Engineer: The target's only tryptophan sits in a strand at the binding site, beside an arginine. The protein is a helix-turn-helix type 11 domain-containing protein from Comamonadaceae, and the binder is an antibody Fv.

Target: MTFVRPPEKTPEKTLEKTPEKTPNLIITLLRAAPDATISELAQKLGKSDSAIERAIRKLRAEGKLTRIGPAKGGRWQVMG

Starting design: VH: EVQLVESGGGLVQPGGSLRLSCAASGFDLLFHAMHWVRQAPGKGLEWVASIVTLLDKTSYADSVKGRFTISADTSKNTAYLQMNSLRAEDTAVYYCARLDQGDDHYWGQGTLVTVSS VL: DIQMTQSPSSLSASVGDRVTITCRASQSIDVFVAWYQQKPGKAPKLLIYSNDNLASGVPSRFSGSRSGTDFTLTISSLQPEDFATYYCQQDLYYPYTFGQGTKVEIK

This is the structural model for those sequences.
Amino acid sequence: MTFVRPPEKTPEKTLEKTPEKTPNLIITLLRAAPDATISELAQKLGKSDSAIERAIRKLRAEGKLTRIGPAKGGRWQVMG
Amino acid sequence: EVQLVESGGGLVQPGGSLRLSCAASGFDLLFHAMHWVRQAPGKGLEWVASIVTLLDKTSYADSVKGRFTISADTSKNTAYLQMNSLRAEDTAVYYCARLDQGDDHYWGQGTLVTVSS
Amino acid sequence: DIQMTQSPSSLSASVGDRVTITCRASQSIDVFVAWYQQKPGKAPKLLIYSNDNLASGVPSRFSGSRSGTDFTLTISSLQPEDFATYYCQQDLYYPYTFGQGTKVEIK
């Protein structure tokens, strides 16, 4: 992952967030943008399309993510 | 804890400009969508704009396209709404919100914008 | 854009009444409806997400259901703290859109 996280400019003891692992980032982003494409996620997360596809497949197998609607133009539903 | 605090509201003349700020704490706004929702006095809620910060995706209501610009500054963990060419019908309380799908909705307390000659 | 047509615009009810509020989406939005409660001078509060999931801390007298593109918020036994304005919202497609609101008043 090639995320650049801005360093904390002043101490803020409770709230510095580091980049999460890729599956958690995908979940977070799909809650915010359920229409995001694999290509958009791959580009912004610095991963190949196939790496994102594998992560999504794992999330679906774990029951954390499902697809609503057609393959093209559908949306992601984050489960519970 | 997640908190959103709006600021920058006030009285402005038609045709004027104003910039609203939404300071976020308790999460990194880089990985979320931030929304502006407004409510004219005595009226309902109207979604205005959103930014999905990491994906660099912005969306606008037709009523504000070309006049308003949503942005974010991740180093300050703050979203902004630049409002130009203000009209009387833009008078409202402006809320910032994180409206990710699921249980994790957060709203600020709002900042009043009054557009009056 | 998806229109959310909410009805009624207002209603009067007594404590203990069953109250229903409806929203119709102008096109299919699957389950992607949220319901909010708003009291005067306050920000909206999430009640229901994804049609029928109760938000944390929301009493079980609130429930959501759908039939096609018609969505319903039900309050099974109205309580004094439930007098407020209620909004539906679709969150499937940008721009996200709200219903016009339903004011629930004491009879």

Analyst: Every structure and outcome here is computed, not measured. H: and L: mark the antibody's heavy and light chains, each numbered sequentially; unprefixed residues are the target's.

Engineer: The first trial is H:Gly26Asp + L:Tyr96Asp. The CDR-H1 glycine has no steady contact, and the CDR-L3 tyrosine grazes Pro34. Does recognition improve?

Analyst: No, predicted recognition worsens, and no reliable binding arrangement emerges. Either new charge might disturb its loop.

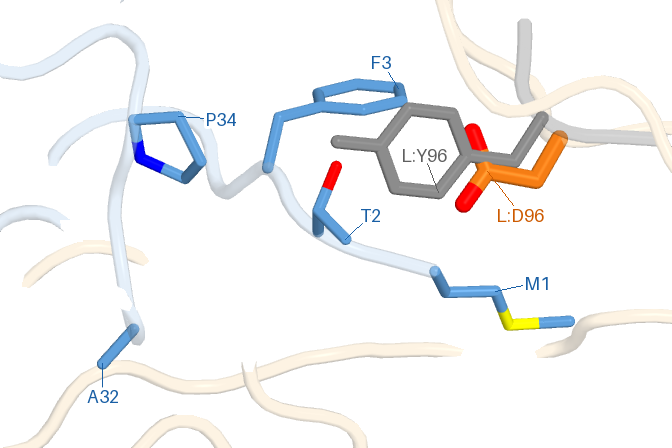
L:Tyr96Asp near Ala32 and Pro34, with the old side chain gray, the new one orange and target residues blue. These views use one predicted model apiece and draw its polar contacts as dashes; some don't hold up in repeat predictions, and the text doesn't count them.

Engineer: H:His32 in CDR-H1 brushes Thr28 and Ala32. Up, down or flat after H:His32Tyr?

Analyst: Down, by prediction, with the placement uncertain. The larger ring may not suit these particular surroundings.

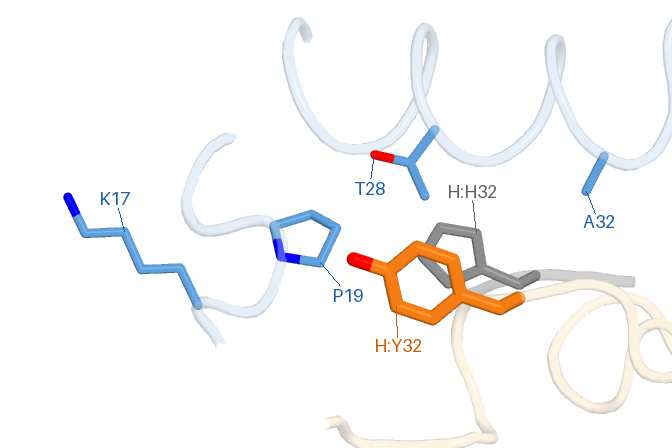
H:His32Tyr near Thr28 and Ala32.

Engineer: H:Lys57 in CDR-H2 forms salt bridges with Asp35 and Glu40. True or false: H:Lys57Gln binds less well than the baseline.

Analyst: True, it is predicted to bind less well, and it finds no convincing fit. Neutral glutamine cannot form salt bridges, so this acidic patch probably wants a positive partner.

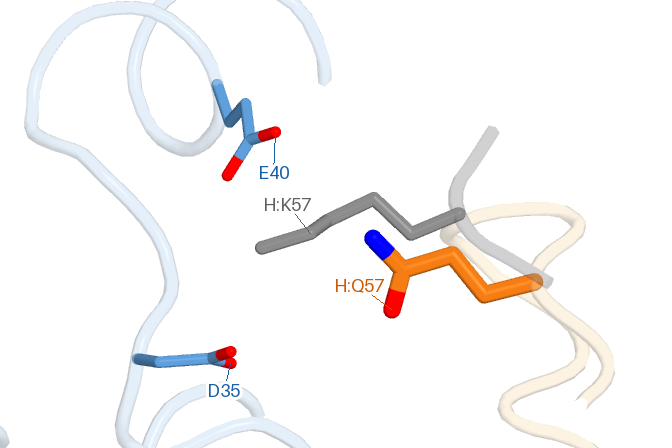
H:Lys57Gln near Asp35 and Glu40.

Engineer: H:Gln101 in CDR-H3 rests against Arg31 and Pro34 and hydrogen-bonds to Arg31 through its backbone. Could H:Gln101Tyr boost binding?

Analyst: No, it likely reduces predicted binding, and the complex becomes uncertain. A rigid ring may be too bulky where slender glutamine fits.

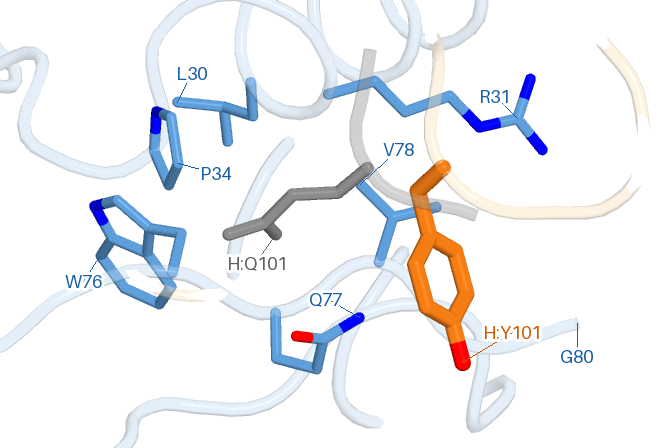
H:Gln101Tyr near Arg31, Pro34 and Trp76.

Engineer: L:Leu92 in CDR-L3 lies against Arg75 and bonds to it through its backbone. Would L:Leu92Tyr make the binder better?

Analyst: Probably, yes; the prediction improves, and this becomes the baseline. The same contacts remain, but a flat ring may cover arginine better than leucine does.

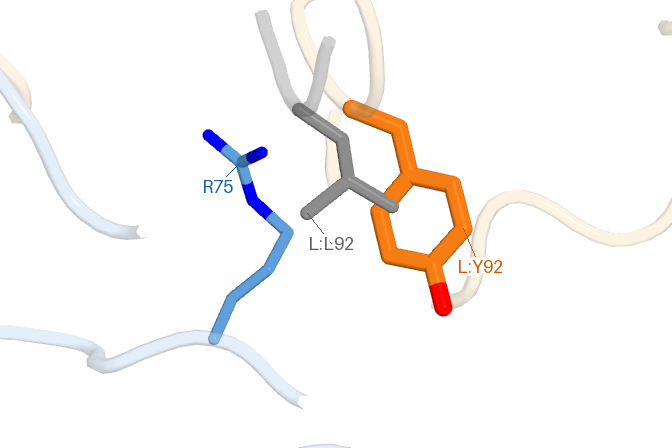
L:Leu92Tyr beside Arg75.

Engineer: Next is H:Phe27Tyr + H:Phe31Trp + H:Gln101Glu + L:Tyr92Arg. H:Phe27 has no steady contact, H:Phe31 touches Leu25 and Leu29, and L:Tyr92 meets Arg75. H:Gln101 now bonds to the backbones of Arg31, Trp76 and Val78. Is recognition improved?

Analyst: No, predicted recognition is far worse, with no dependable placement. Glutamate's side chain cannot donate hydrogen bonds to backbone carbonyls, and arginine could repel Arg75, but neither swap is isolated.

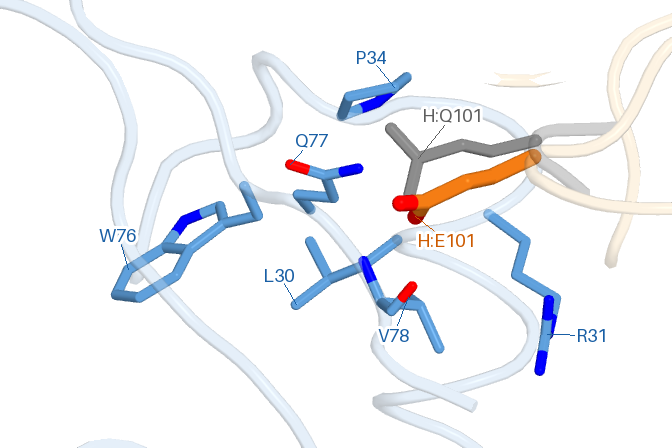
H:Gln101Glu overlaid on the earlier pose, near Arg31, Trp76 and Val78.

Engineer: Consider H:Phe31Tyr + H:His32Tyr + H:Lys57Arg + L:Phe32Ile. In the baseline, H:Phe31 touches Leu25 and Leu29, H:His32 skims Thr28 and Ala32, H:Lys57 pairs with Glu40, and L:Phe32 in CDR-L1 meets Ile68. Up, down or flat?

Analyst: Up, in the prediction, so all four carry forward. The binder shifts: H:Tyr31 rests on Leu25, H:Tyr32 on Thr28 and L:Ile32 on Gln77. H:Arg57 bridges Asp35 and Glu40, and H:Asp56 pairs with Lys44. Better charge pairing may help, though credit belongs to the set. H:His32Tyr hurt alone earlier, so its effect may depend on context.

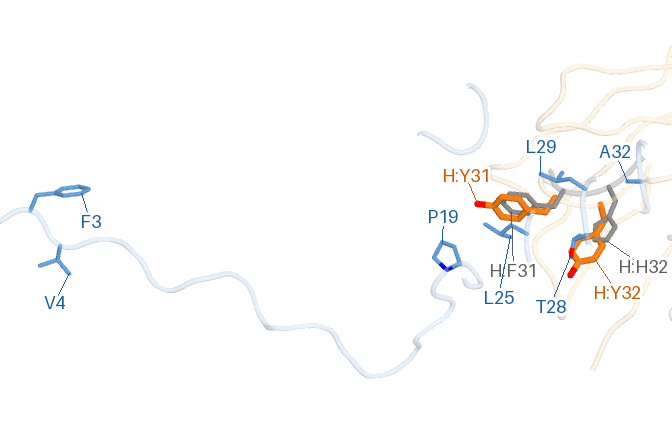
H:Phe31Tyr + H:His32Tyr near Leu25, Thr28 and Leu29.

Engineer: Take H:Arg57Ser + L:Tyr92His + L:Tyr93Arg + L:Tyr94Phe. H:Arg57 holds those salt bridges, L:Tyr92 covers Pro34, Arg75 and Trp76, L:Tyr93 touches Arg75, and L:Tyr94 grazes Ala32. True or false: this binds less well.

Analyst: True, predicted binding is far poorer, and no trustworthy complex forms. Removing the acidic patch's partner and adding positive charge near Arg75 are both plausible causes.

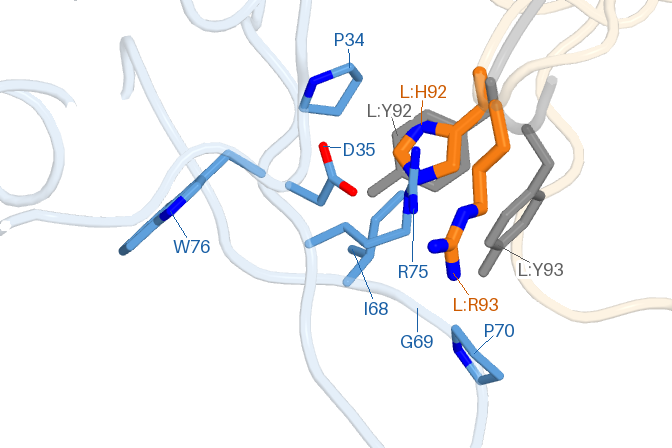
L:Tyr92His + L:Tyr93Arg overlaid on the earlier pose, near Pro34, Arg75 and Trp76.

Engineer: Besides that packing, L:Tyr92 hydrogen-bonds to the Trp76 backbone. Could L:Tyr92Phe boost binding?

Analyst: Yes, it likely boosts modelled binding, and it joins the baseline. The ring keeps its packing and adds Ile68, while H:Gln101 regains bonds to the Trp76 and Val78 backbones. Dropping the hydroxyl may free that strand edge for the glutamine.

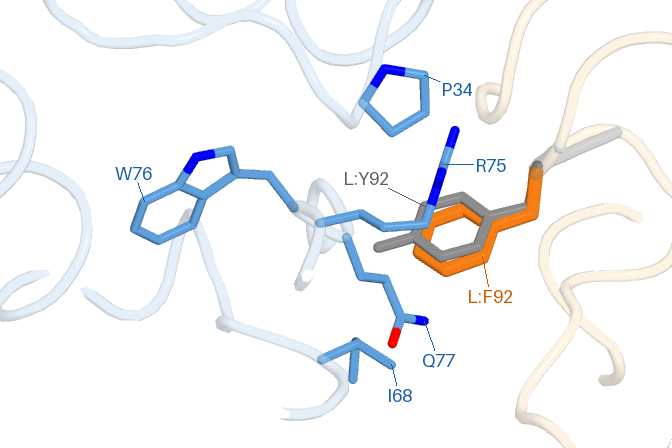
L:Tyr92Phe near Pro34, Ile68, Arg75 and Trp76, with the old binder overlaid on the new pose.

Engineer: H:Leu30 in CDR-H1 only brushes Arg5. Would H:Leu30Phe make the binder better?

Analyst: Probably not; the prediction looks about unchanged, so the baseline stays. The binder shifts, the ring meets Thr14, and H:Leu54 reaches Leu45. These added contacts apparently bring little.

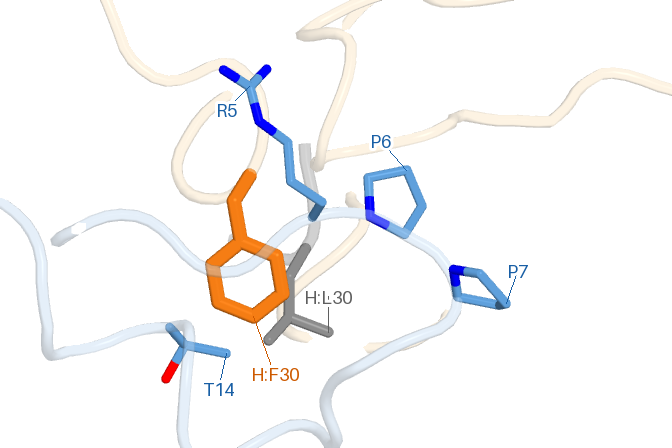
H:Leu30Phe near Arg5 and Thr14.

Engineer: H:Asp100 in CDR-H3 lies against Arg31. Does H:Asp100Ser improve recognition?

Analyst: No, predicted recognition worsens greatly. Serine still touches Arg31, but the binder moves and H:Gln101 loses its bonds to the Arg31 and Trp76 backbones. Aspartate's particular shape and charge may position its neighbour.

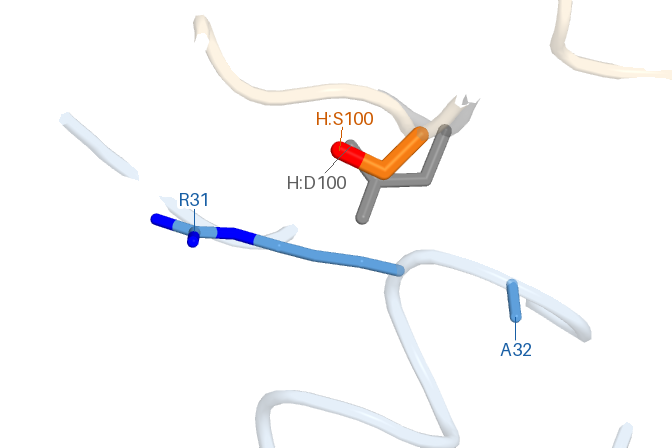
H:Asp100Ser near Arg31 and Ala32.

Engineer: Now H:Tyr31Arg + H:Leu54Thr + L:Ile32Val + L:Tyr96Ile. H:Tyr31 touches Leu25, H:Leu54 in CDR-H2 meets Leu29 and Lys44, L:Ile32 meets Gln77, and L:Tyr96 skims Ala32. Up, down or flat?

Analyst: Far down, as predicted binding goes, with no credible placement. Charged or shorter side chains may cover the helical leucines poorly, though any of these swaps could contribute.

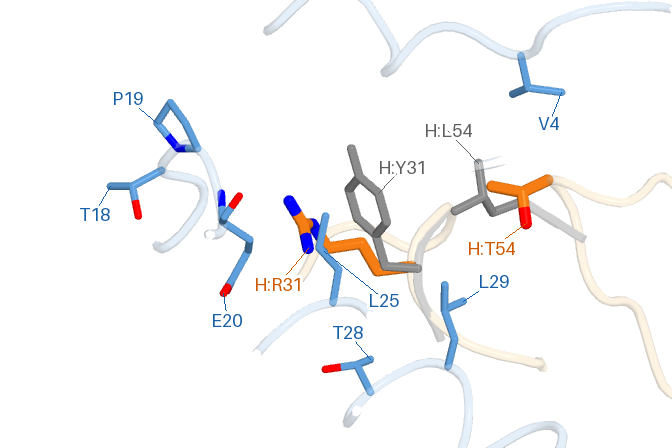
H:Tyr31Arg + H:Leu54Thr overlaid on the earlier pose, near Leu25 and Leu29.

Engineer: Then H:Ala33Gly + H:Asp103Pro + H:Asp104Glu + L:Tyr94His. H:Ala33 touches Ala32, the CDR-H3 aspartates have no steady contact, and L:Tyr94 now bonds to the Ala32 backbone. True or false: this binds less well.

Analyst: False; it is predicted to bind better and becomes the baseline. H:Gly33 grazes Ala32, H:Pro103 grazes Arg31, and L:His94 has no steady partner. H:Val2 and H:Gly26 engage Glu16, but H:Glu104 nears that like charge, and H:Gln101 loses its strand bonds. These mixed changes don't explain the gain.

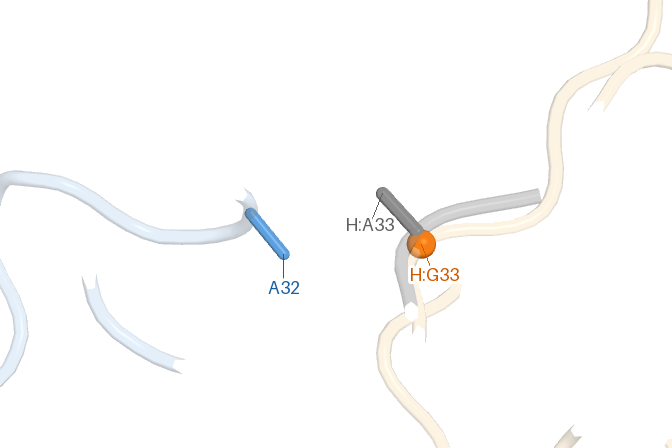
H:Ala33Gly beside Ala32.

Engineer: Neither L:Ala55 in CDR-L2 nor L:Asp91 in CDR-L3 steadily touches the target. Could L:Ala55Glu + L:Asp91Asn boost binding?

Analyst: Yes, it likely boosts computed binding, and both carry forward. Neither new residue makes steady contact, but the binder shifts, leaving Glu16 and restoring H:Gln101's bonds to Trp76 and Val78. The effect is presumably indirect.

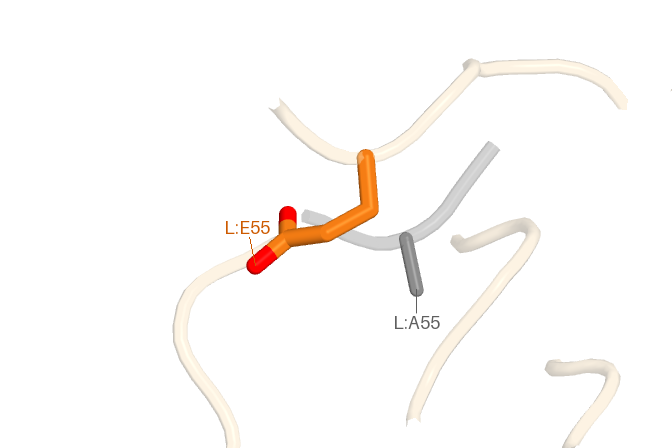
L:Ala55Glu, with no target residue close enough to draw.

Engineer: H:Gly102 in CDR-H3 brushes Arg31, and L:Phe92 covers Pro34, Ile68, Arg75 and Trp76. Would H:Gly102Arg + L:Phe92Tyr make the binder better?

Analyst: Probably not; the prediction looks worse. H:Arg102 puts positive charge against Arg31. L:Tyr92 bonds to the Trp76 backbone again while H:Gln101 loses its strand bonds, consistent with competition there. Either swap could be responsible.

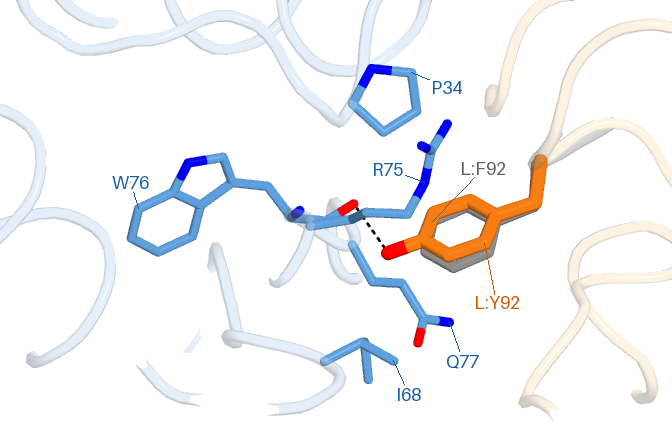
L:Phe92Tyr near Pro34, Ile68, Arg75 and Trp76.

Engineer: What about H:Asp100Glu + H:Gly102Asp + L:Ser50Ala + L:Phe92Met? H:Asp100 touches Arg31 and Ala32, L:Ser50 in CDR-L2 skims Val78, and the others sit as just described. Does recognition improve?

Analyst: No, predicted recognition is far worse, despite a new salt bridge from H:Asp102 to Arg31. H:Glu100 loses Ala32, L:Ala50 grazes Gln77, L:Met92 trades Trp76 for Gln77, and H:Gln101 loses its backbone bond to Arg31. Fit may matter more here than added charge.

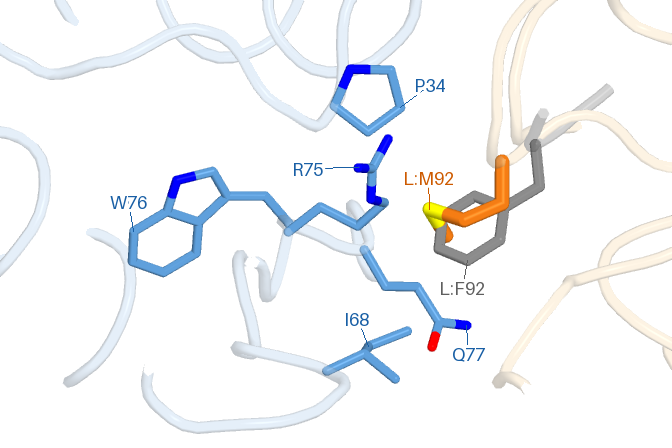
L:Phe92Met near Arg75, Trp76 and Gln77.

Engineer: Take H:Leu54Ser + H:Asp56Asn + H:Arg57Leu + L:Tyr49Phe. H:Leu54 touches Leu29 and Lys44, H:Asp56 pairs with Lys44, H:Arg57 pairs with Asp35 and Glu40, and framework L:Tyr49 meets Gly80. Up, down or flat?

Analyst: Sharply down, by prediction. L:Phe49 keeps Gly80, but H:Ser54 loses Leu29 and the CDR-H2 salt bridges vanish, which together probably explains the drop.

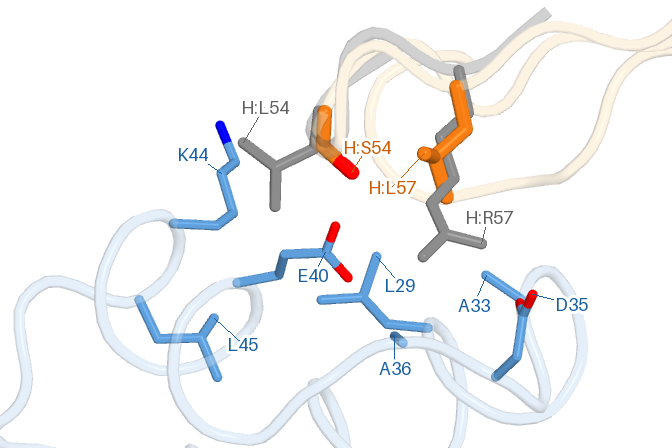
H:Leu54Ser + H:Arg57Leu near Leu29, Asp35, Glu40 and Lys44.

Engineer: Which design is best overall?

Analyst: The baseline reached with L:Ala55Glu + L:Asp91Asn. Its predicted binding is far better than the starting design's, and its interface is confidently modelled.

Final design: VH: EVQLVESGGGLVQPGGSLRLSCAASGFDLLYYGMHWVRQAPGKGLEWVASIVTLLDRTSYADSVKGRFTISADTSKNTAYLQMNSLRAEDTAVYYCARLDQGPEHYWGQGTLVTVSS VL: DIQMTQSPSSLSASVGDRVTITCRASQSIDVIVAWYQQKPGKAPKLLIYSNDNLESGVPSRFSGSRSGTDFTLTISSLQPEDFATYYCQQNFYHPYTFGQGTKVEIK

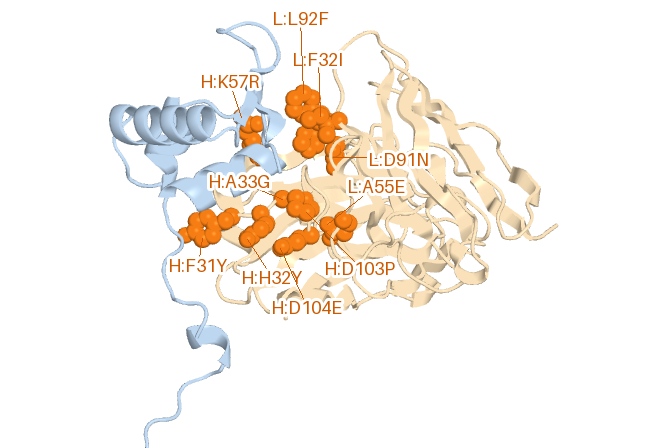
The final complex, with the target pale blue, the binder pale orange and side chains that differ from the start as orange spheres.

Engineer: What does this target want from a binder?

Analyst: The predictions favor H:Asp100 against Arg31 and Ala32, followed by H:Gln101 bonding to the backbones of Arg31, Trp76 and Val78. They favor phenylalanine at L:92 across Pro34, Ile68, Arg75 and Trp76, with L:Tyr93 also against Arg75. In CDR-H2, they favor positive charge at H:57 for Asp35 and Glu40 and, on evidence from combined swaps, an acid at H:56 for Lys44. Rings at H:31 and H:32 and leucines at H:54 and H:55 cover the helix bearing Leu25, Thr28 and Leu29.

They argue against neutralizing H:57, replacing H:Asp100 or H:Gln101, or returning the hydroxyl to L:92. More tentatively, they disfavor positive charge near Arg31 or Arg75 and small polar residues at H:54.